The target was a bacterial rubrerythrin diiron-binding domain-containing protein, possibly represented here by a single domain. Its binding site was an extended, almost entirely helical surface, with aliphatic and aromatic patches set among charged side chains.

Target sequence: MSEQTKQLERLIEVIVRMIPKERQARDVYRDTAAWAPTEMTRILFEHLSLEEEKHESKLQAVLKILQKELAEAKKKSKS

The starting design was a 76-residue minibinder that met this surface with two helices: DDDDDIESLIELLLLLMKSIEREIKYLKILVKQMKKNGSPKTQRYFDSVFQFQIDQLEDKLKAIFDLLKNIKKKKS

Predicted structure:
Amino acid sequence: MSEQTKQLERLIEVIVRMIPKERQARDVYRDTAAWAPTEMTRILFEHLSLEEEKHESKLQAVLKILQKELAEAKKKSKS
Amino acid sequence: DDDDDIESLIELLLLLMKSIEREIKYLKILVKQMKKNGSPKTQRYFDSVFQFQIDQLEDKLKAIFDLLKNIKKKKS
């Protein structure tokens, strides 16, 4: 297994661990919005929850790129 | 093709860092507002829960920064 392949697997592992943390943050903001004391505060926490969804989408896109790069690296190293 | 994917990866990570930095800024402001206007029980809850959230976001920034350093080091 090449050093490039090992590096890509390590980067993928970092991204995979980050994705559930984004979901946890989204849920914390959504739960807080549900019992927020003012409408302004509720709206702002709902906005933060939606931003965490956007962060997860970006991490999913990063993950797909890294997985594609890993597959290509494995093909090159087997030759 | 690989260079295009690496450039896309860098761009996505930079956009994510910028968004997380903005989120930390907004969250600190919101926590301050909630503490000013909340009951003592609500204030204690927000101190513990949202300080943890801020710490988690700062850890994410550090992890993304380290990823970018590794990607740029490989490219150079």
């Amino acid at each position: 297994m090449s050093e490039q392949t090992k590096q890509l697997e390590r980067l993928i592992e970092v991204i995979v661990r980050m994705i559930p943390k984004e979901r946890q943050a989204r849920d914390v903001y959504r739960d807080t919005a549900a019992w927020a004391p003012t409408e302004m505060t509720r709206i702002l926490f709902e906005h933060l929850s939606l931003e965490e969804e956007k962060h997860e989408s970006k991490l999913q896109a990063v993950l797909k790129i890294l997985q594609k790069e890993l597959a290509e690296a494995k093909k090159k190293s087997k030759s | 093709d690989d260079d295009d994917d690496i450039e896309s990866l860098i761009e996505l990570l930079l956009l994510l860092m910028k968004s997380i930095e903005r989120e930390i800024k907004y969250l600190k402001i919101l926590v301050k507002q909630m503490k000013k206007n909340g009951s003592p029980k609500t204030q204690r809850y927000f101190d513990s829960v949202f300080q943890f959230q801020i710490d988690q976001l700062e850890d994410k920034l550090k992890a993304i920064f380290d990823l970018l350093k590794n990607i740029k080091k490989k490219k150079s």

All structures were computed, and every change in binding reflects a prediction for the modelled interface rather than a measurement. Each variant was made from, and compared with, the best design so far, termed the template. Substitutions were carried forward only where stated.

The first variant combined D2N and S8A. Binder D2 had formed a salt bridge with target K76 while lying near the acidic E69 and E72, and binder S8 had grazed target I65. The predicted grip on the target stayed about as it was. N2 only brushed target E69, so the loss of attraction may have offset the relief from repulsion.

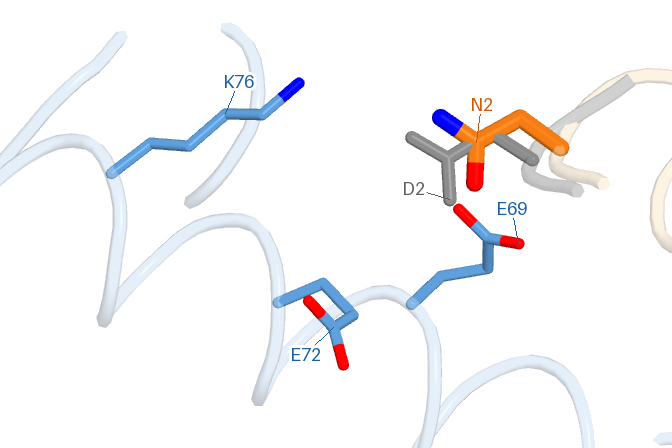
D2N is shown with the old side chain in gray, the new one in orange, and target E69, E72 and K76 in blue. In every panel, a dashed line is a polar contact in that particular model; a bond that most other predictions lack is treated as absent in the text.

L13Y replaced a leucine resting on target V62, and E23H a glutamate hydrogen-bonded to target Y29 near E52. Predicted binding dropped. The variant could not be placed reliably on the target, leaving no contacts to explain the decline.

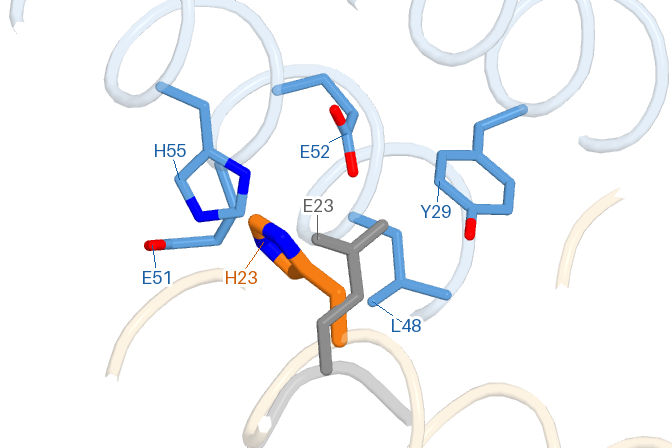
E23H is laid onto the earlier design's pose beside target Y29, L48, E51, E52 and H55.

S19T, E23D and K74L altered the hydrogen-bond partners of target H55 and Y29 and a loop residue lying against target Q4. Modelled binding worsened. The pose was again uncertain, and no single substitution could be blamed.

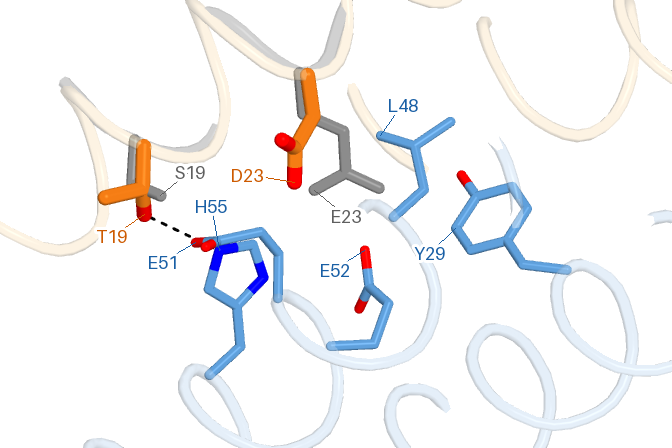
E23D and S19T are shown with target Y29, L48, E51, E52 and H55.

L9V and L27A shortened two helix 1 leucines, the former contacting target V62 and L66, the latter target Y29. The prediction was greatly enhanced binding. V9 settled against target V62 and I65, while A27 scarcely reached Y29. On binder helix 2, Y45 gained a hydrogen bond to target T32, Q53 one to the backbone of target A25, and K60 a salt bridge with target E52. Removing bulk from one helix may have let the other seat better. Both substitutions entered the template.

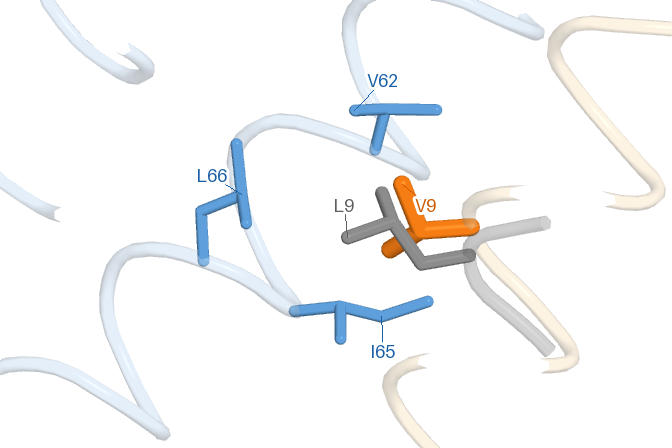
L9V is shown with target V62, I65 and L66.

Y45E and N70D were made on helix 2, where Y45 had hydrogen-bonded to target T32 and leaned on W35, and N70 had skimmed target Q7. The computed grip loosened. D70 made a backbone hydrogen bond to Q7, but E45 found no stable partner and binder Q53 lost its bond to target A25. Glutamate was probably a poor replacement for an aromatic ring beside tryptophan.

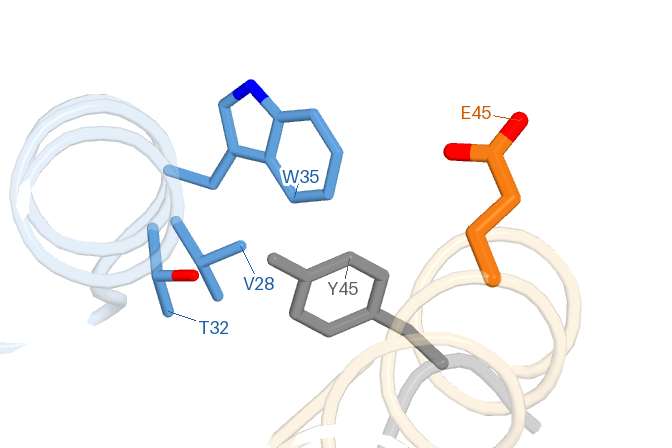
Y45E is shown with target V28, T32 and W35.

I6N, L16Y and F50I came together. Binder I6 had grazed target E69, L16 had lain against target H55 and L59, and F50 had covered target V28, Y29 and F45. Predicted binding dropped sharply. Y16 added contact with target M18 and a hydrogen bond to E22, whereas I50 retained only target F45. Lost aromatic packing, and perhaps crowding at binder position 16, plausibly outweighed the additions.

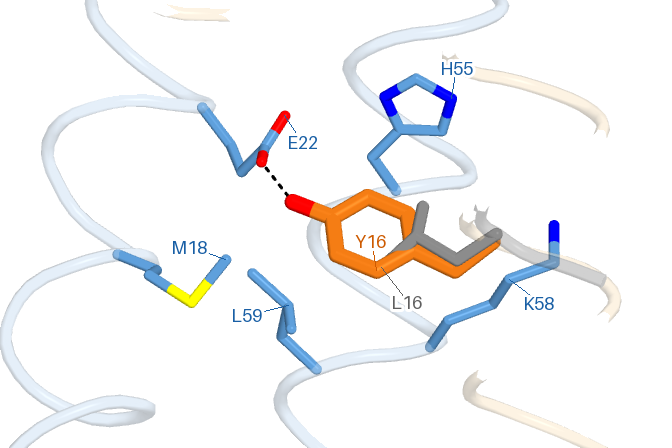
L16Y is shown with target M18, E22, H55, K58 and L59.

I6R and F50V again replaced the residue bordering target E69 and the ring spanning target V28, Y29 and F45. Modelled binding worsened. R6 made no lasting contact, V50 reached only F45, and binder Q53 lost its bond to the target backbone. Valine appeared too short to fill this hydrophobic patch.

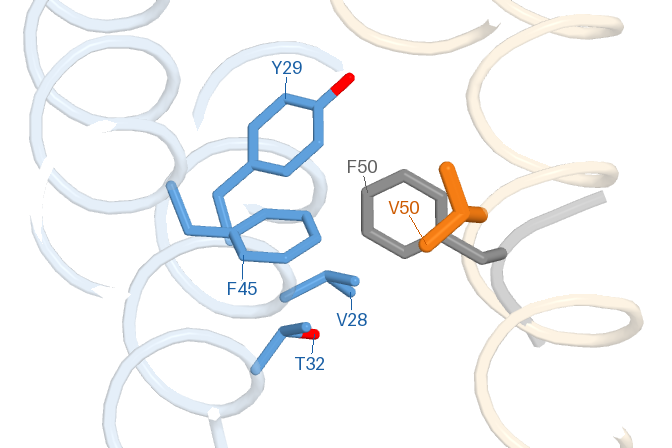
F50V is shown with target V28, Y29, T32 and F45.

F50W and Q53Y enlarged two neighbours that shared target V28 and Y29, with Q53 also bonded to the backbone of target A25. The prediction was greatly reduced binding. W50 kept the phenylalanine's partners and added target T32, but Y53 held only V28, and binder Y45 lost its hydrogen bond to T32. The larger rings may have crowded out well-placed polar contacts.

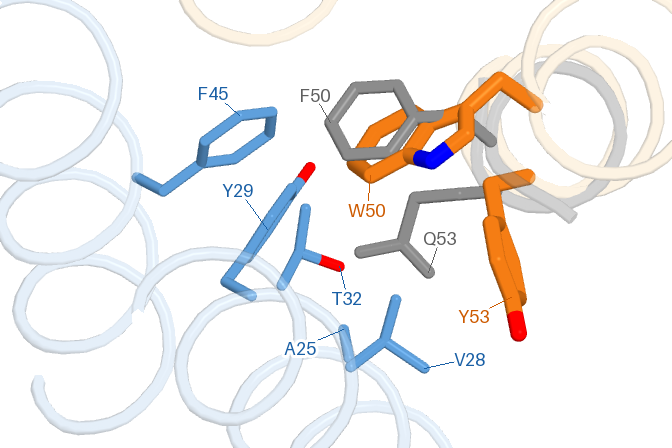
F50W and Q53Y are shown with target A25, V28, Y29, T32 and F45.

F50L exchanged the ring over target V28, Y29 and F45 for a branched chain, while K74T changed a loop residue touching target Q7. The predicted grip slackened. T74 still met Q7, but L50 contacted only F45, and binder M34 parted from target T41 and F45. Hydrophobicity alone seemed insufficient at binder position 50.

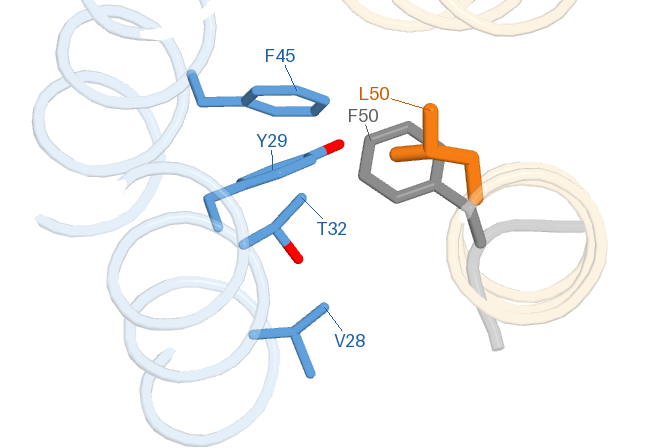
F50L is shown with target V28, Y29, T32 and F45.

L16Y, Y45S and Q53K replaced the leucine against target H55 and L59 and the hydrogen-bond partners of target T32 and A25. Computed binding fell steeply. No dependable pose emerged, so the structural cause remained unresolved.

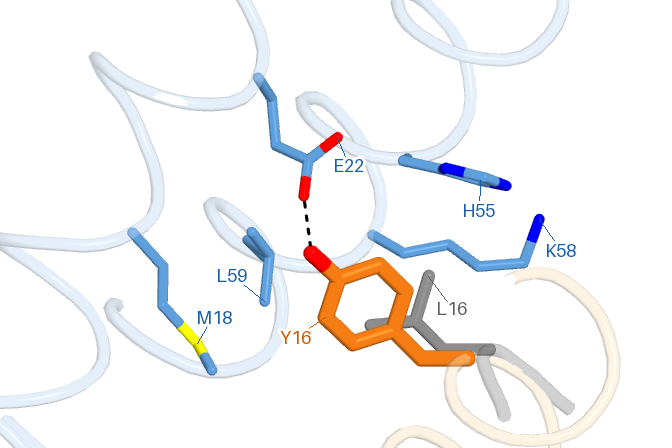
L16Y is shown with target M18, E22, H55, K58 and L59.

D5N, L15E and Y26Q lay along helix 1. D5 had touched target I65 and paired with K68, but sat near the like-charged E69. Binder L15 and Y26 had only skimmed target K58 and L48, respectively. Predicted binding improved. N5 hydrogen-bonded to E69, E15 formed a salt bridge with K58, and Q26 packed against L48, while binder L12 also gained contact with K58. Better charge matching was a likely contributor, and all three substitutions were carried forward.

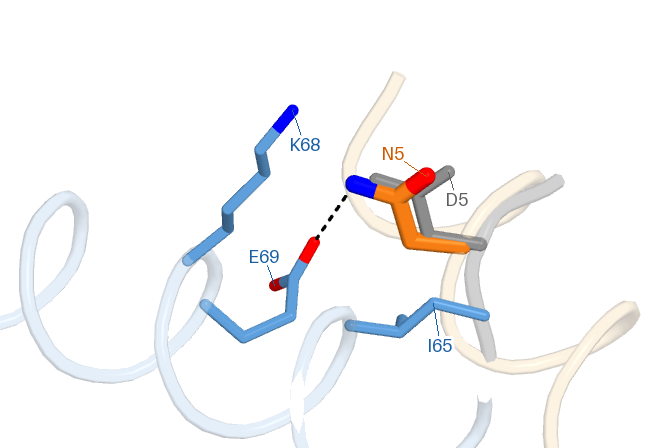
D5N is shown with target I65, K68 and E69.

L16Q and F50L altered the leucine on target H55 and L59 and the ring that now covered target V28, Y29, T32 and F45. The prediction was much weaker binding. Q16 hydrogen-bonded to the backbone of H55 but left L59, and L50 again kept only F45. The new polar bond apparently could not make up for poorer nonpolar packing on both helices.

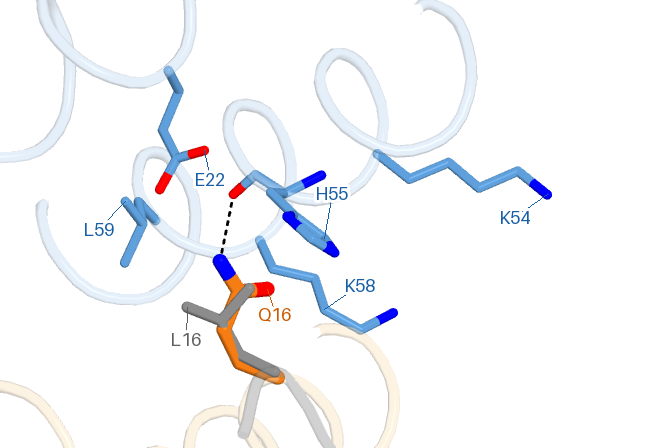
L16Q is shown with target E22, K54, H55, K58 and L59.

L13S, E23D and L67V shortened three side chains. L13 had touched target V62, E23 had bonded to target Y29, and L67 had rested on target L11, V14 and I15. The modelled grip was essentially unchanged. S13 made only glancing contacts, D23 met target L48 near E51 and E52, and V67 lay against target R10, L11 and V14. New contacts from binder I6 and L16 may have compensated. E23D, earlier part of an unfavorable combination, was tolerated here.

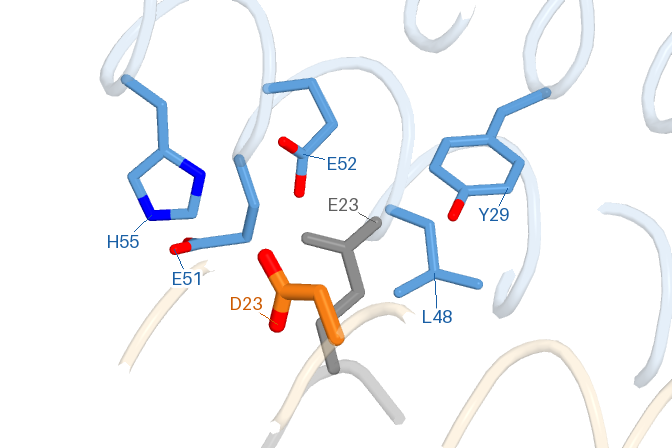
E23D is shown with target Y29, L48, E51, E52 and H55.

I6N and S8W changed a residue with no regular target partner and one at the edge of target I65. Predicted binding dropped sharply. N6 brushed target E69 and W8 packed against I65, but binder L12 and E15 lost their contacts with target K58, including the salt bridge. The bulky indole may have shifted helix 1, although a polar residue at binder position 6 could also have contributed.

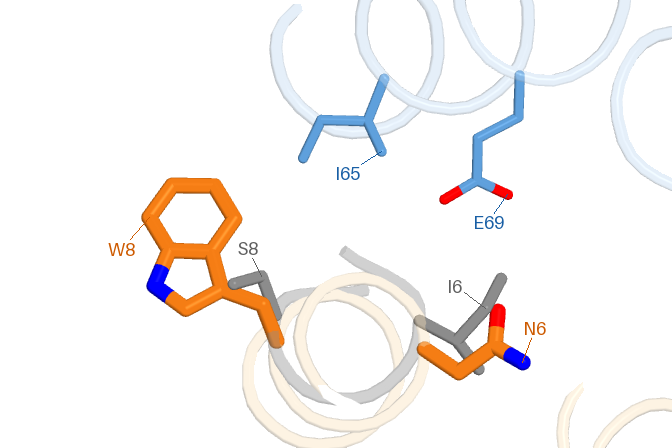
S8W and I6N are shown with target I65 and E69.

D2T removed an aspartate paired with target K76 but close to E69, and I20V trimmed a residue grazing target H55. Computed binding improved. T2 packed against E69 and hydrogen-bonded to it, V20 remained marginal, and binder K60 gained a hydrogen bond to H55. Threonine may have helped by turning a repulsion into a bond, which the earlier asparagine had not done. Both substitutions joined the template.

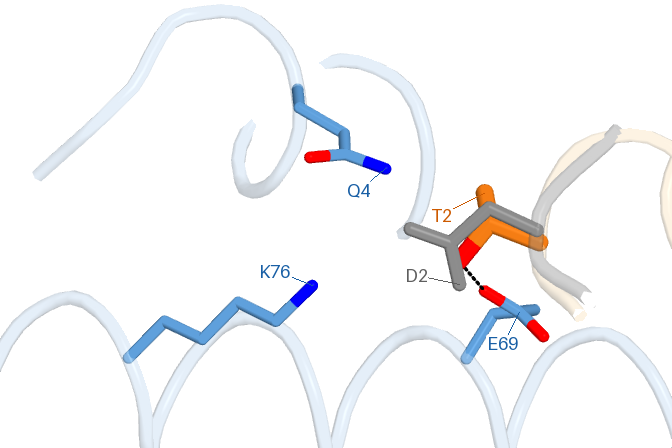
D2T is shown with target Q4, E69 and K76.

I6L, S8E and K36A affected peripheral residues, of which only S8 had even lightly met the target, at I65. The prediction was little change in binding. E8 packed against I65, L6 and A36 stayed uninvolved, and binder V9 lost target L66, suggesting a roughly even exchange.

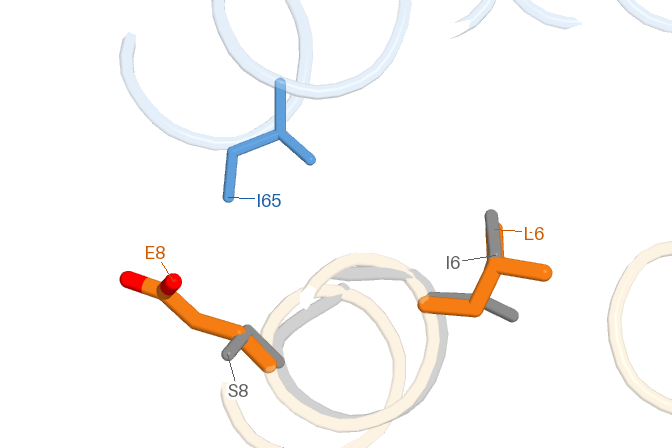
S8E and I6L are shown with target I65.

Q53G deleted the side chain that bonded to target A25 and touched V28 and Y29, while I64V shortened one bordering target M18. The predicted grip loosened. V64 behaved like its predecessor, but G53 hardly reached Y29, and binder E23 lost its hydrogen bond to that tyrosine. The missing glutamine contacts and glycine's low helix propensity were both plausible causes.

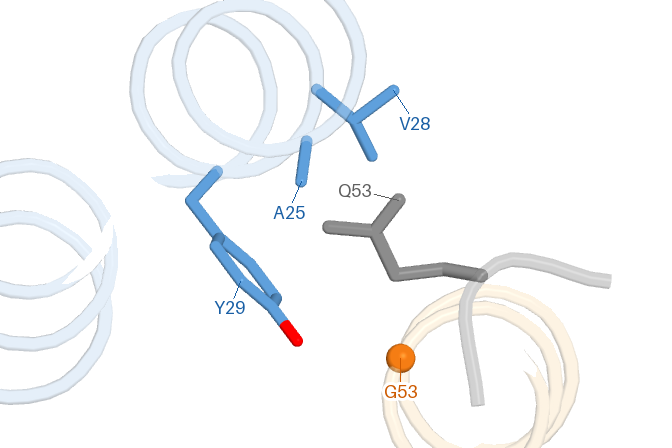
Q53G is shown with target A25, V28 and Y29.

S19Q lengthened a serine hydrogen-bonded to target E51 and H55, and L30V shortened a leucine contacting target L44, F45 and L48. Modelled binding fell steeply. Q19 still touched H55 but made neither bond, and V30 no longer reached L48. Side-chain length probably mattered at one or both positions.

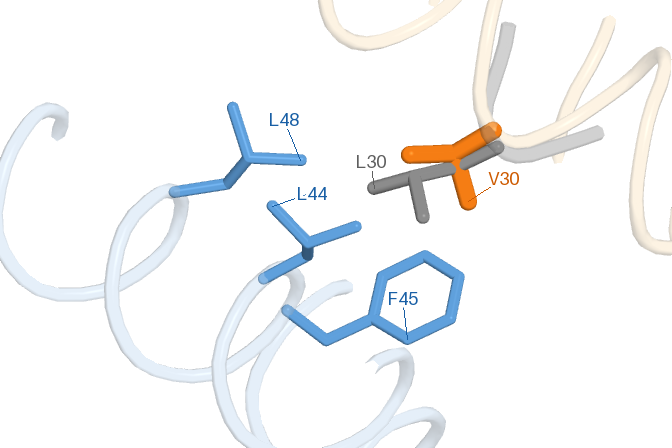
L30V is shown with target L44, F45 and L48.

M34L, Q53G and N70G changed a methionine spanning target P37, T41 and F45, the glutamine bonded to target A25, and an asparagine with a backbone hydrogen bond to target Q7. Predicted binding worsened greatly. G70 preserved the Q7 bond, but L34 kept only F45 and G53 merely grazed target Y29. The decline exceeded that of the earlier Q53G variant, perhaps because methionine's reach was lost or a second glycine destabilized helix 2.

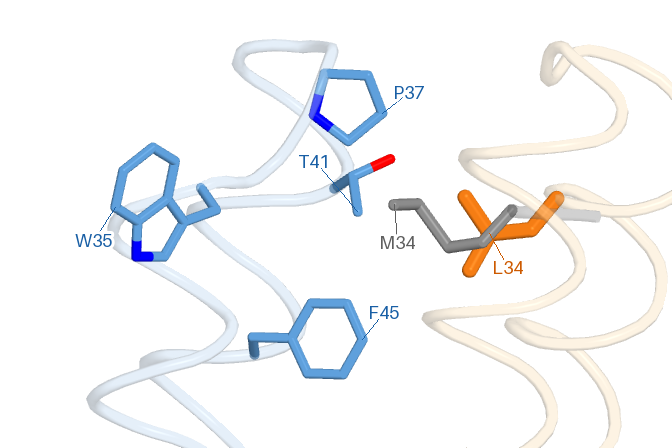
M34L is shown with target W35, P37, T41 and F45.

The best design overall carried D2T, D5N, L9V, L15E, I20V, Y26Q and L27A. It was predicted to bind far better than the starting design, and its interface was modelled with confidence.

Final sequence: DTDDNIESVIELLLELMKSVEREIKQAKILVKQMKKNGSPKTQRYFDSVFQFQIDQLEDKLKAIFDLLKNIKKKKS

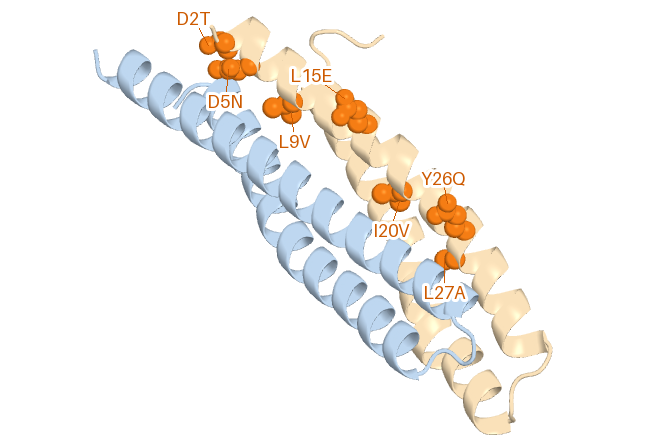
The whole final complex is shown with the target in pale blue, the binder in pale orange, and side chains that differ from the start as orange spheres.

Taken together, the predictions favored a binder with closely fitted hydrophobic side chains on both helices, although individual roles remained inferences because substitutions always came in groups. On helix 1, aliphatic V9, L12 and L16 covered the target from H55 to L66, L30 met target L44, F45 and L48, and the long, flexible M34 reached target P37 and T41. Smaller residues at binder positions 9 and 27 accompanied the largest gain. On helix 2, the preferred residues were tyrosine at 45 against target T32 and W35, phenylalanine at 50 across target V28, Y29 and F45, and glutamine at 53 for the backbone of target A25.

Around this packing, the predictions favored neutral hydrogen-bond donors at binder positions 2 and 5 beside target E69, an acid at 15 opposite target K58, a small serine at 19 for target E51 and H55, and a retained lysine at 60 for target E22 and E52. Binder positions 13, 23 and 67 tolerated being shortened together. The predictions disfavored combinations that replaced binder L16, S19, Y45, F50 or Q53, shortened L30 or M34, or placed a polar residue at position 6 or tryptophan at 8. New contacts from a bulkier side chain brought no predicted benefit when established ones were lost elsewhere.